# Reshaping a minibinder against a peptidase A2 domain

The target is a peptidase A2 domain-containing protein from Myxococcia, and the sequence used here may be just one domain of it. The site is a strand-rich patch with neighbouring loops.

Target sequence: MRRSPPRPKTLLRGLLHPAYAPLVRGAVHGNGTDAVRGLLLVDTGASMSAVDKEVARGLALPTHGAAVWRAVTDLGESHTAALRRGFLQLGEDARHWELDLIEAANLRHRVEGYHVVALLGWDFLDQCRLTVDGPSRTFSLELPG

Starting 63-residue minibinder: LDEVLKNVSEEDKKEIKRLIDLTLEAEEKGSAEYEEYKEKLEKLANKNGLRVVFEDGIIVILL

Modelled complex:
Amino acid sequence: MRRSPPRPKTLLRGLLHPAYAPLVRGAVHGNGTDAVRGLLLVDTGASMSAVDKEVARGLALPTHGAAVWRAVTDLGESHTAALRRGFLQLGEDARHWELDLIEAANLRHRVEGYHVVALLGWDFLDQCRLTVDGPSRTFSLELPG
Amino acid sequence: LDEVLKNVSEEDKKEIKRLIDLTLEAEEKGSAEYEEYKEKLEKLANKNGLRVVFEDGIIVILL
């Protein structure tokens, strides 16, 4: 199978909240049987996927590295964050996607009223097809086969 | 970053951090030295058992 069917029966709707964000139900898994269920934010403005700092701590995700980048424009400051190795599970897809996730502060408060546990960036999205339909207030995320 | 580099000598740790900054700056400015800094950073990190990945505007150091 080359990829998941587009817009499957399990097509997850975006939030009907006025500040629409492409959110998919899912989980972050650690090394054992521990998992934290919540929402994954699809973020086309992010180069790398991220995990909520408190979720990573609660799952005791191992540190696998660090990411370093510069602040936008002439500030000259470098920013750093730990990379945590974890597994993302999306919707009803049985696969666990192993990723090095940027540890992000305050990710849970990014979408008011929703428990956002992780963010999907282009390190993951490059293999997906994201479709957003404003009039119907829906979106779909087509995973690879 | 300091956690990832905790087993690296202080001399190499300082040089890795210096090369990271130089590489990021060179990428931002389109400097001719960019490829040189990338190569030096990669070699020094590999010497210390680390891998380096270069994303657009981000340097990733992996254990």

The binder lays its second strand alongside the target's strand from His64 to Arg70, pairing through backbone hydrogen bonds, while its first helix and opening loop rest against the same stretch. All structures and changes in binding described here come from computation, not experiment. Each step substitutes binder residues in the best design so far and is compared with that design.

## Glu28→Asp + Ile59→Phe

What comes of a shorter acid in the first helix and a ring on the second strand? The modelled interaction gets much weaker. Asp28 keeps the salt bridge to the target's Arg70, and Phe59 keeps the backbone hydrogen bond to the target's Val68. The contacts leave the drop unexplained, though phenylalanine may be too bulky here.

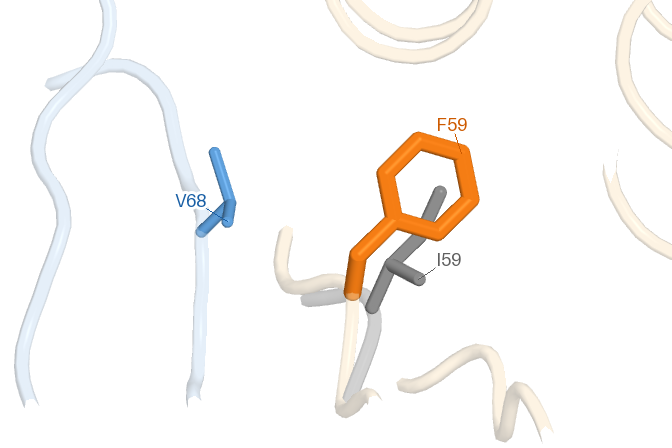
Ile59→Phe beside Val68, with the old side chain in gray, the new one in orange and target residues in blue. In every panel, a dashed line is a polar contact in that particular model; the description keeps to bonds found in a majority of the models.

## Glu28→Asp + Gly57→Ala

How does the same acid fare with an alanine in the loop between the strands? The modelled interaction hardly changes, so the starting design stays. This time Asp28 has no lasting contact with the target, while Ala57, like glycine, only grazes the target's Val68, Trp69 and Arg70. The salt bridge seems dispensable, which makes Phe59 the likelier culprit in the previous step.

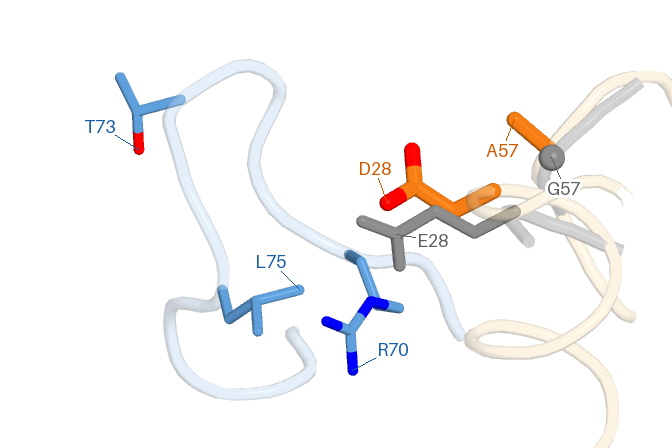
Gly57→Ala and Glu28→Asp, with the target's Arg70, Thr73 and Leu75.

## Leu1→Tyr + Leu24→Trp

Do aromatic rings suit the opening loop and first helix? The pair weakens the modelled interaction. Tyr1 retains leucine's contacts with the target's Ala66 and Val68 and adds Thr80. Trp24 still lies against Val68, Trp69 and Arg70, but the binder's Ile20 loses Val68. The larger side chains may disturb how the helix sits.

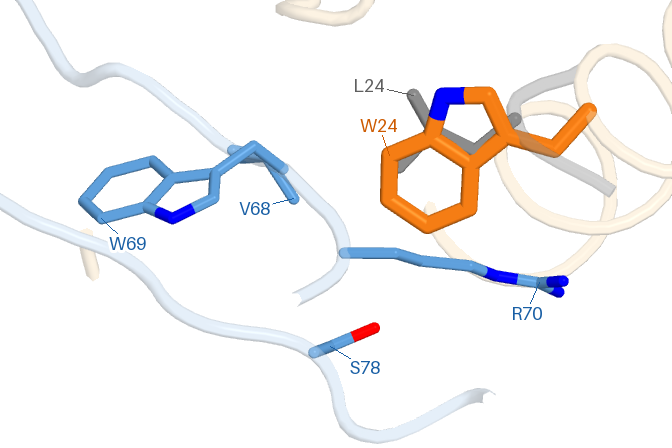
Leu24→Trp with the target's Val68, Trp69, Arg70 and Ser78.

## Leu1→Phe + Ile61→Trp

What about rings at the chain's start and on the second strand? Here the modelled interaction is far weaker. Phe1 trades the target's Ala66 for Thr80, and Trp61 preserves the backbone bond to Ala66. Despite new contacts around the target's Ser47 and Met48, the binder's Val4 loses Ala66, and Ile20 and Leu24 both lose Val68. The added bulk probably pries this hydrophobic cluster apart.

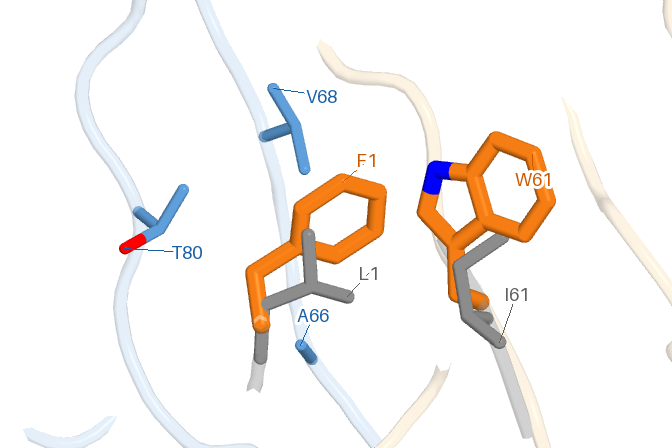
Leu1→Phe and Ile61→Trp near the target's Ala66, Val68 and Thr80.

## Glu25→Asp + Leu62→Met

Do conservative swaps in the first helix and second strand matter? They leave the modelled interaction about level and are not kept. Before and after, position 25 merely brushes the target's Arg70, and position 62 skims His64, Gly65, Leu83 and Asp100. The binder's Asp21 gains a salt bridge to Arg70 with no evident benefit.

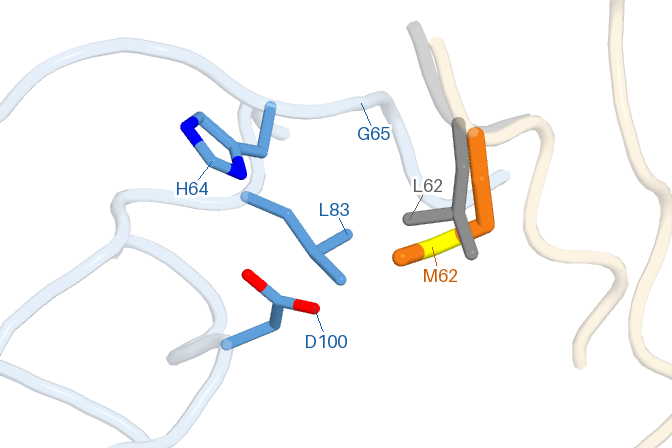
Leu62→Met among the target's His64, Gly65, Leu83 and Asp100.

## Glu3→Lys + Leu24→Lys

What happens with lysines in the opening loop and first helix? The modelled interaction weakens sharply. Lys3 gives up glutamate's contact with the target's Thr63. Leu24 had nestled against Val68, Trp69 and Arg70, whereas Lys24 scarcely reaches Arg70. A positive charge is plausibly a poor match for a greasy patch bordered by arginine.

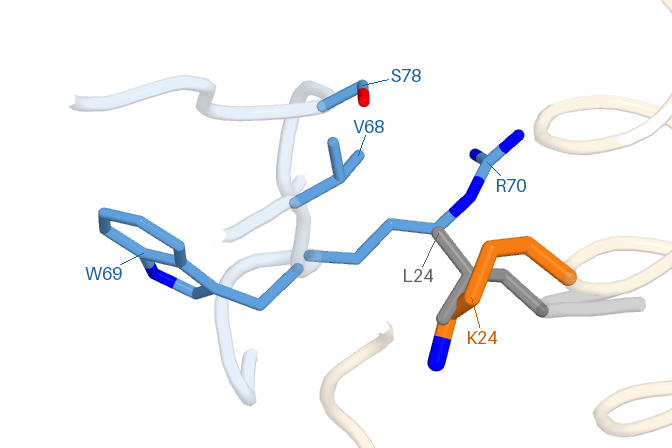
Leu24→Lys with the target's Val68, Trp69, Arg70 and Ser78.

## Val4→Asn + Leu24→Glu

Can the opening loop take an amide while the helix takes an acid? The modelled interaction becomes much weaker. Val4 had rested on the target's Gly65 and Ala66, and Leu24 on Val68 through Arg70. With both made polar, the binder has no reliably predicted placement, so the new contacts cannot be read. Lost hydrophobic packing is a reasonable guess at the cause.

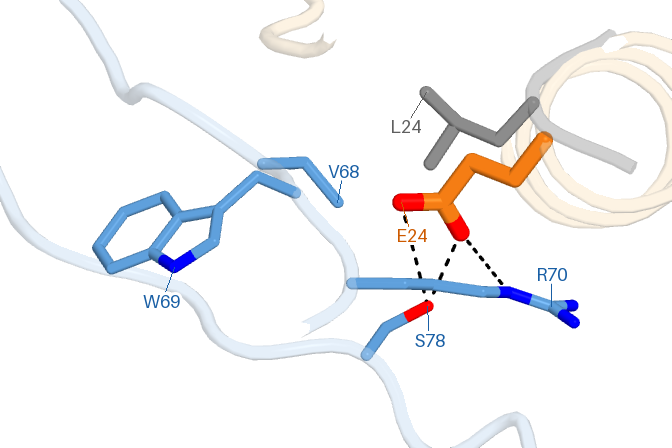
Leu24→Glu with the target's Val68, Trp69, Arg70 and Ser78.

## Val4→Trp + Leu62→His

How do rings fare at these loop and strand positions? The result is a weaker modelled interaction. Trp4 extends valine's footprint to the target's Thr63 and His64, while His62 stays peripheral. However, the binder's Leu63 loses its backbone bond and packing with His64, and Leu1 leaves Val68. Tryptophan may be crowding out its neighbours.

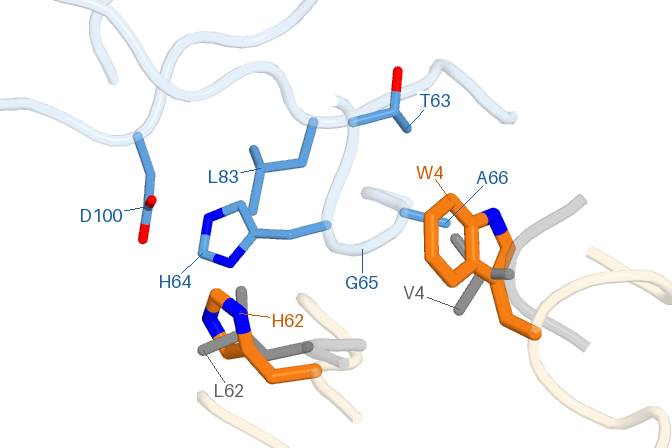
Val4→Trp and Leu62→His, with the target's Thr63 through Ala66, Leu83 and Asp100.

## Glu55→Tyr + Ile59→Val

What follows from a ring on the first strand and a smaller side chain on the second? The modelled interaction gets stronger, and this becomes the best design so far. Glu55 had no consistent partner, but Tyr55 settles against the target's Met48, whose flexible, nonpolar side chain suits an aromatic neighbour. Val59 maintains the backbone bond to Val68.

Nearby, the binder's Asp56 gains a backbone hydrogen bond to Ser47, and Ile58 gains contact with Ser47 and Ala67. Similar gains accompanied weaker designs, so they are unlikely to be the whole explanation.

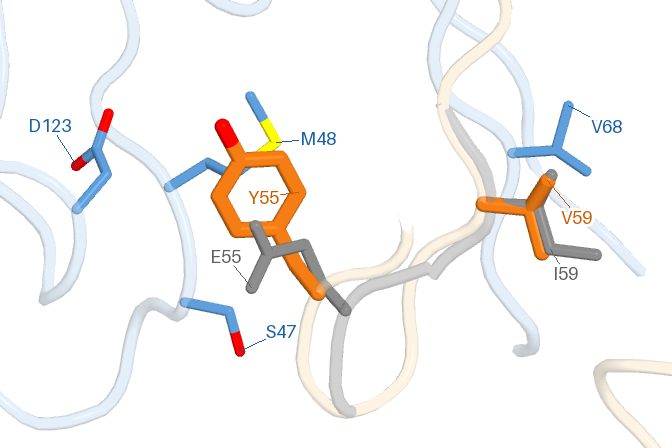
Ile59→Val and Glu55→Tyr, with the target's Ser47, Met48, Val68 and Asp123.

## Val59→Ile + Leu62→Gly

What if the second strand regains isoleucine and also takes a glycine? The modelled interaction weakens. Ile59 holds the bond to the target's Val68, while Gly62 retains only a glancing contact with Gly65. The binder's Leu63 loses its bond to His64, Ile58 loses Ala67, and Leu1 loses Ala66. Flexible glycine may fray the strand, though the return of isoleucine could also contribute.

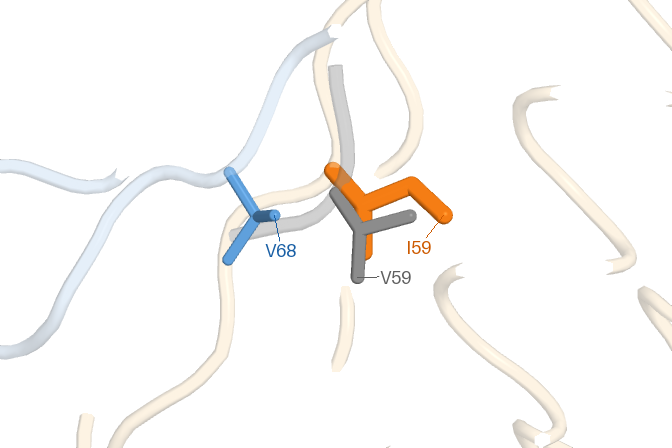
Val59→Ile beside the target's Val68.

## Ile58→His + Val59→Leu

How does the second strand respond to histidine and leucine side by side? Its modelled interaction with the target is much weaker. Ile58 had fitted against the target's Ser47, Met48 and Ala67, but His58 touches Trp69 instead, and the binder's Asp56 loses its bond to Ser47. Leu59 keeps the backbone bond to Val68 and adds packing there. Both substitutions remove β-branched side chains, which favor strands, so local shape may suffer.

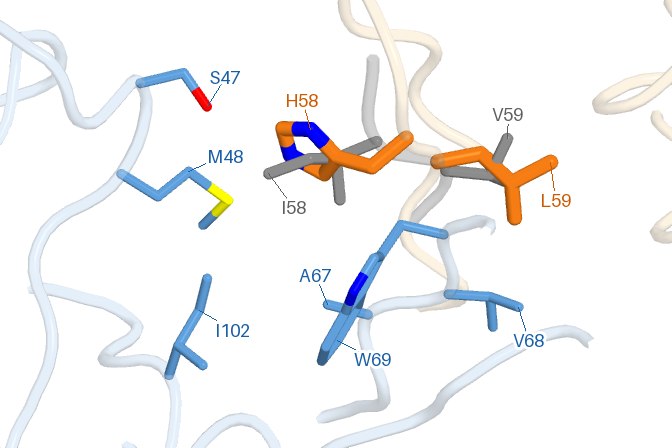
Ile58→His and Val59→Leu, with the target's Ser47, Met48, Ala67, Val68, Trp69 and Ile102.

## Leu24→Glu + Glu25→Asp

What do these adjacent acids do in the first helix? They make the modelled interaction weaker. Both form salt bridges with the target's Arg70, and Glu24 also hydrogen-bonds to the backbone of Trp69. But leucine's packing on Val68 is gone, and the binder's Asp21 exchanges its bond to Ser78 for a backbone bond with Arg70. Since Asp25 was tolerated earlier, the likely lesson is that charge pairing cannot replace the leucine's fit.

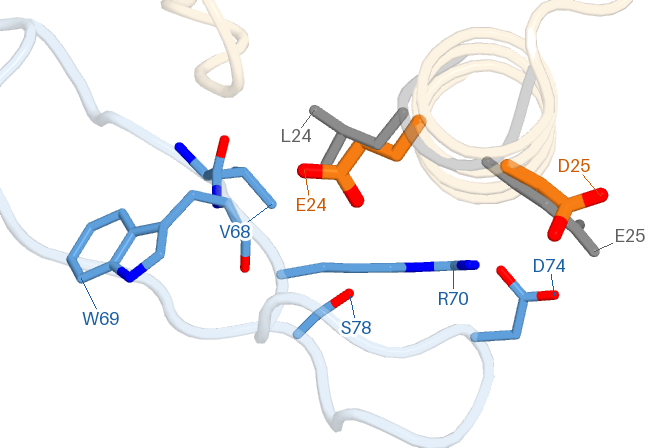
Leu24→Glu and Glu25→Asp, with the target's Val68, Trp69, Arg70, Asp74 and Ser78.

## Val4→Thr + Leu63→Asn

Do polar side chains suit the two ends of the chain? The modelled interaction is essentially unchanged, and neither is kept. Thr4, similar in shape to valine, loses the target's Ala66 but stays against Gly65 and hydrogen-bonds to its backbone. Asn63 swaps leucine's contacts with His64 for a bond to the Gly65 backbone. The new bonds may offset what is lost.

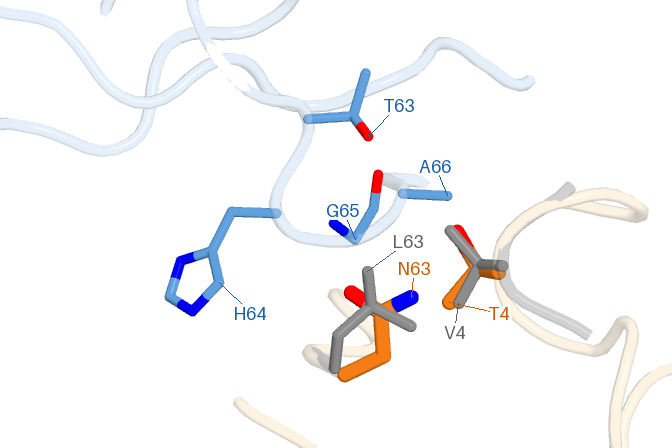
Leu63→Asn and Val4→Thr along the target's Thr63 through Ala66.

## Ile61→Phe + Leu63→Phe

What about phenylalanines in the second strand and the tail beyond it? A weaker modelled interaction results. The backbone bonds to the target's Ala66 and His64 survive, and Phe63 additionally spreads over Thr63 and Gly65. Yet the binder's Leu1 loses Ala66. As with tryptophan earlier, a ring at 61 may crowd the opening loop.

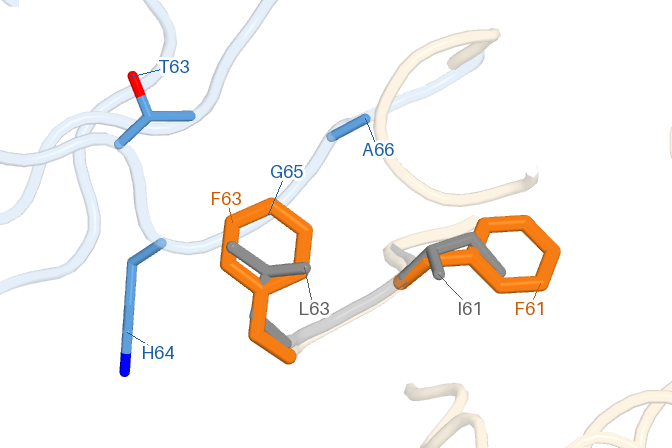
Leu63→Phe and Ile61→Phe along the target's Thr63 through Ala66.

## Asp56→Arg + Val60→Ala

What comes of reversing a charge between the strands and trimming the second strand? This pair strengthens the modelled interaction and is carried forward. Arg56 keeps the backbone bond to the target's Ser47. Val60 had pressed against Met48, Ala67 and Leu83, whereas Ala60 only brushes Ala66, Ala67 and Leu83. These contacts do not explain the gain. Alanine might relieve crowding, or the charge reversal might help.

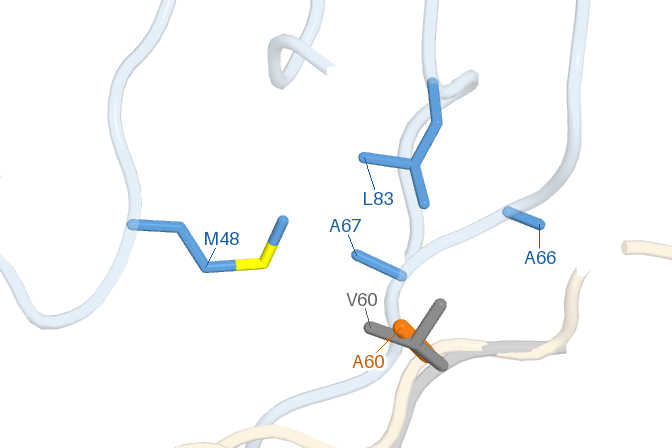
Val60→Ala with the target's Met48, Ala66, Ala67 and Leu83.

## Glu28→Lys + Ile58→Gln

How do a lysine in the helix and an amide on the second strand fare? The modelled interaction falls off steeply. Lys28 cannot form glutamate's salt bridge with the target's Arg70 and only skims Val72, Thr73 and Asp74. Gln58 keeps Met48 but exchanges Ser47 for Trp69, and the binder's Tyr55 loses a contact with the target's Asp123. Charge repulsion and a polar group in hydrophobic surroundings could both contribute.

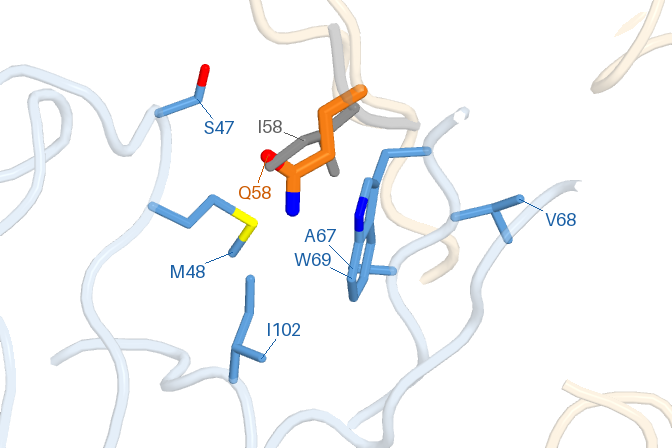
Ile58→Gln with the target's Ser47, Met48, Ala67, Val68, Trp69 and Ile102.

## Leu1→Pro + Gly57→Tyr

What do proline at the chain's start and tyrosine between the strands do? Together they weaken the modelled interaction. Pro1 abandons the target's Ala66 and Val68 for Thr80, while Tyr57, despite its size, makes only glycine's faint contacts with Val68 through Arg70. Lost leucine packing is a plausible cause, though tyrosine might also strain the turn.

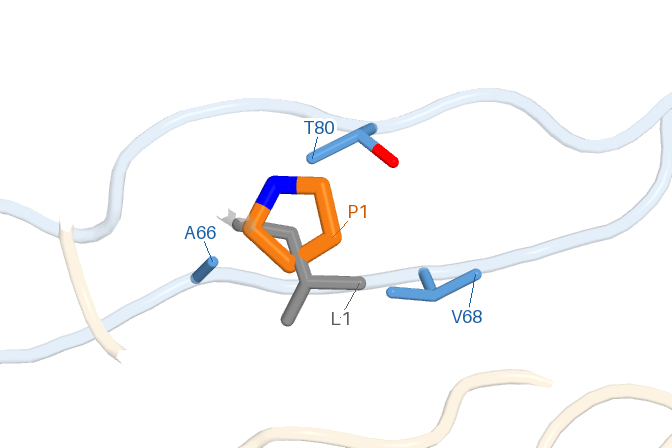
Leu1→Pro near the target's Ala66, Val68 and Thr80.

## Ile58→Met + Ile61→Phe

Can other hydrophobic residues stand in for these strand isoleucines? The modelled interaction comes out far weaker. Met58 keeps the target's Met48 and reaches Ala67, Trp69 and Ile102, but loses Ser47. Phe61 holds its backbone bond to Ala66, while the binder's Leu1 again loses that residue. Hydrophobicity alone seems insufficient without isoleucine's compact, branched shape.

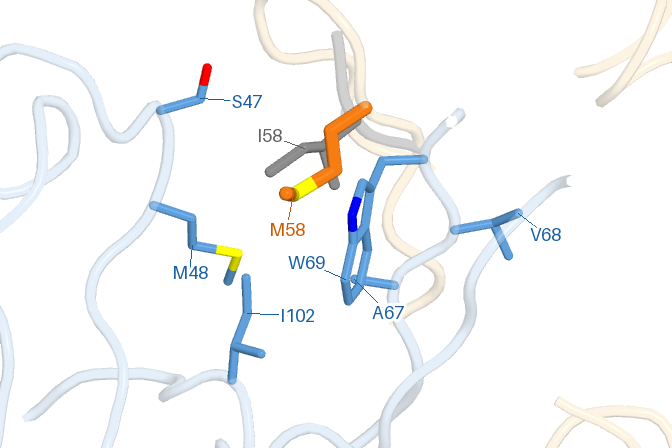
Ile58→Met with the target's Ser47, Met48, Ala67, Val68, Trp69 and Ile102.

## The resulting design

The best design overall carries Glu55→Tyr + Asp56→Arg + Ile59→Val + Val60→Ala. Its modelled interaction is much stronger than the starting design's, and its interface is predicted with confidence.

Final sequence: LDEVLKNVSEEDKKEIKRLIDLTLEAEEKGSAEYEEYKEKLEKLANKNGLRVVFYRGIVAILL

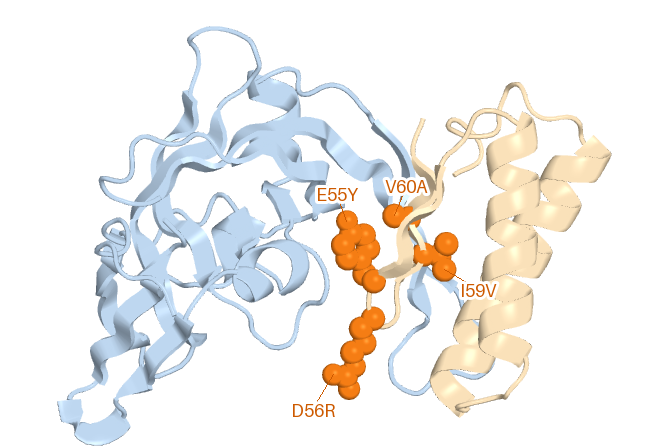
The whole final complex, with the target in pale blue, the binder in pale orange and side chains that differ from the start as orange spheres.

## What this target wants from a binder

The predictions favor a binder strand that pairs with the target's Val68, Ala66 and His64 through the backbones of positions 59, 61 and 63. They prefer compact, β-branched side chains along it: isoleucine at 58 and 61, and valine at 59. Next to the target's Ser47 and Met48, the favored combination is Tyr55, Arg56 and a small Ala60, although substitutions always came in pairs and individual credit remains uncertain.

The binder's Leu1, Val4, Ile20 and Leu24 supply aliphatic packing over the target's Gly65 to Arg70, with Asp21 bonding to Ser78. Every design that replaced Leu1, Leu24, Ile58 or Ile61 had a weaker modelled interaction. The ends of the chain can accept Thr4 with Asn63, and the salt bridge from Glu28 appears optional.

The predictions argue against large rings at 1, 4, 24, 59 and 61, charge at 24, lysine near the target's Arg70, and glycine at 62. Above all, they favor a close fit around the paired strands, since extra contacts often came with a weaker modelled interaction.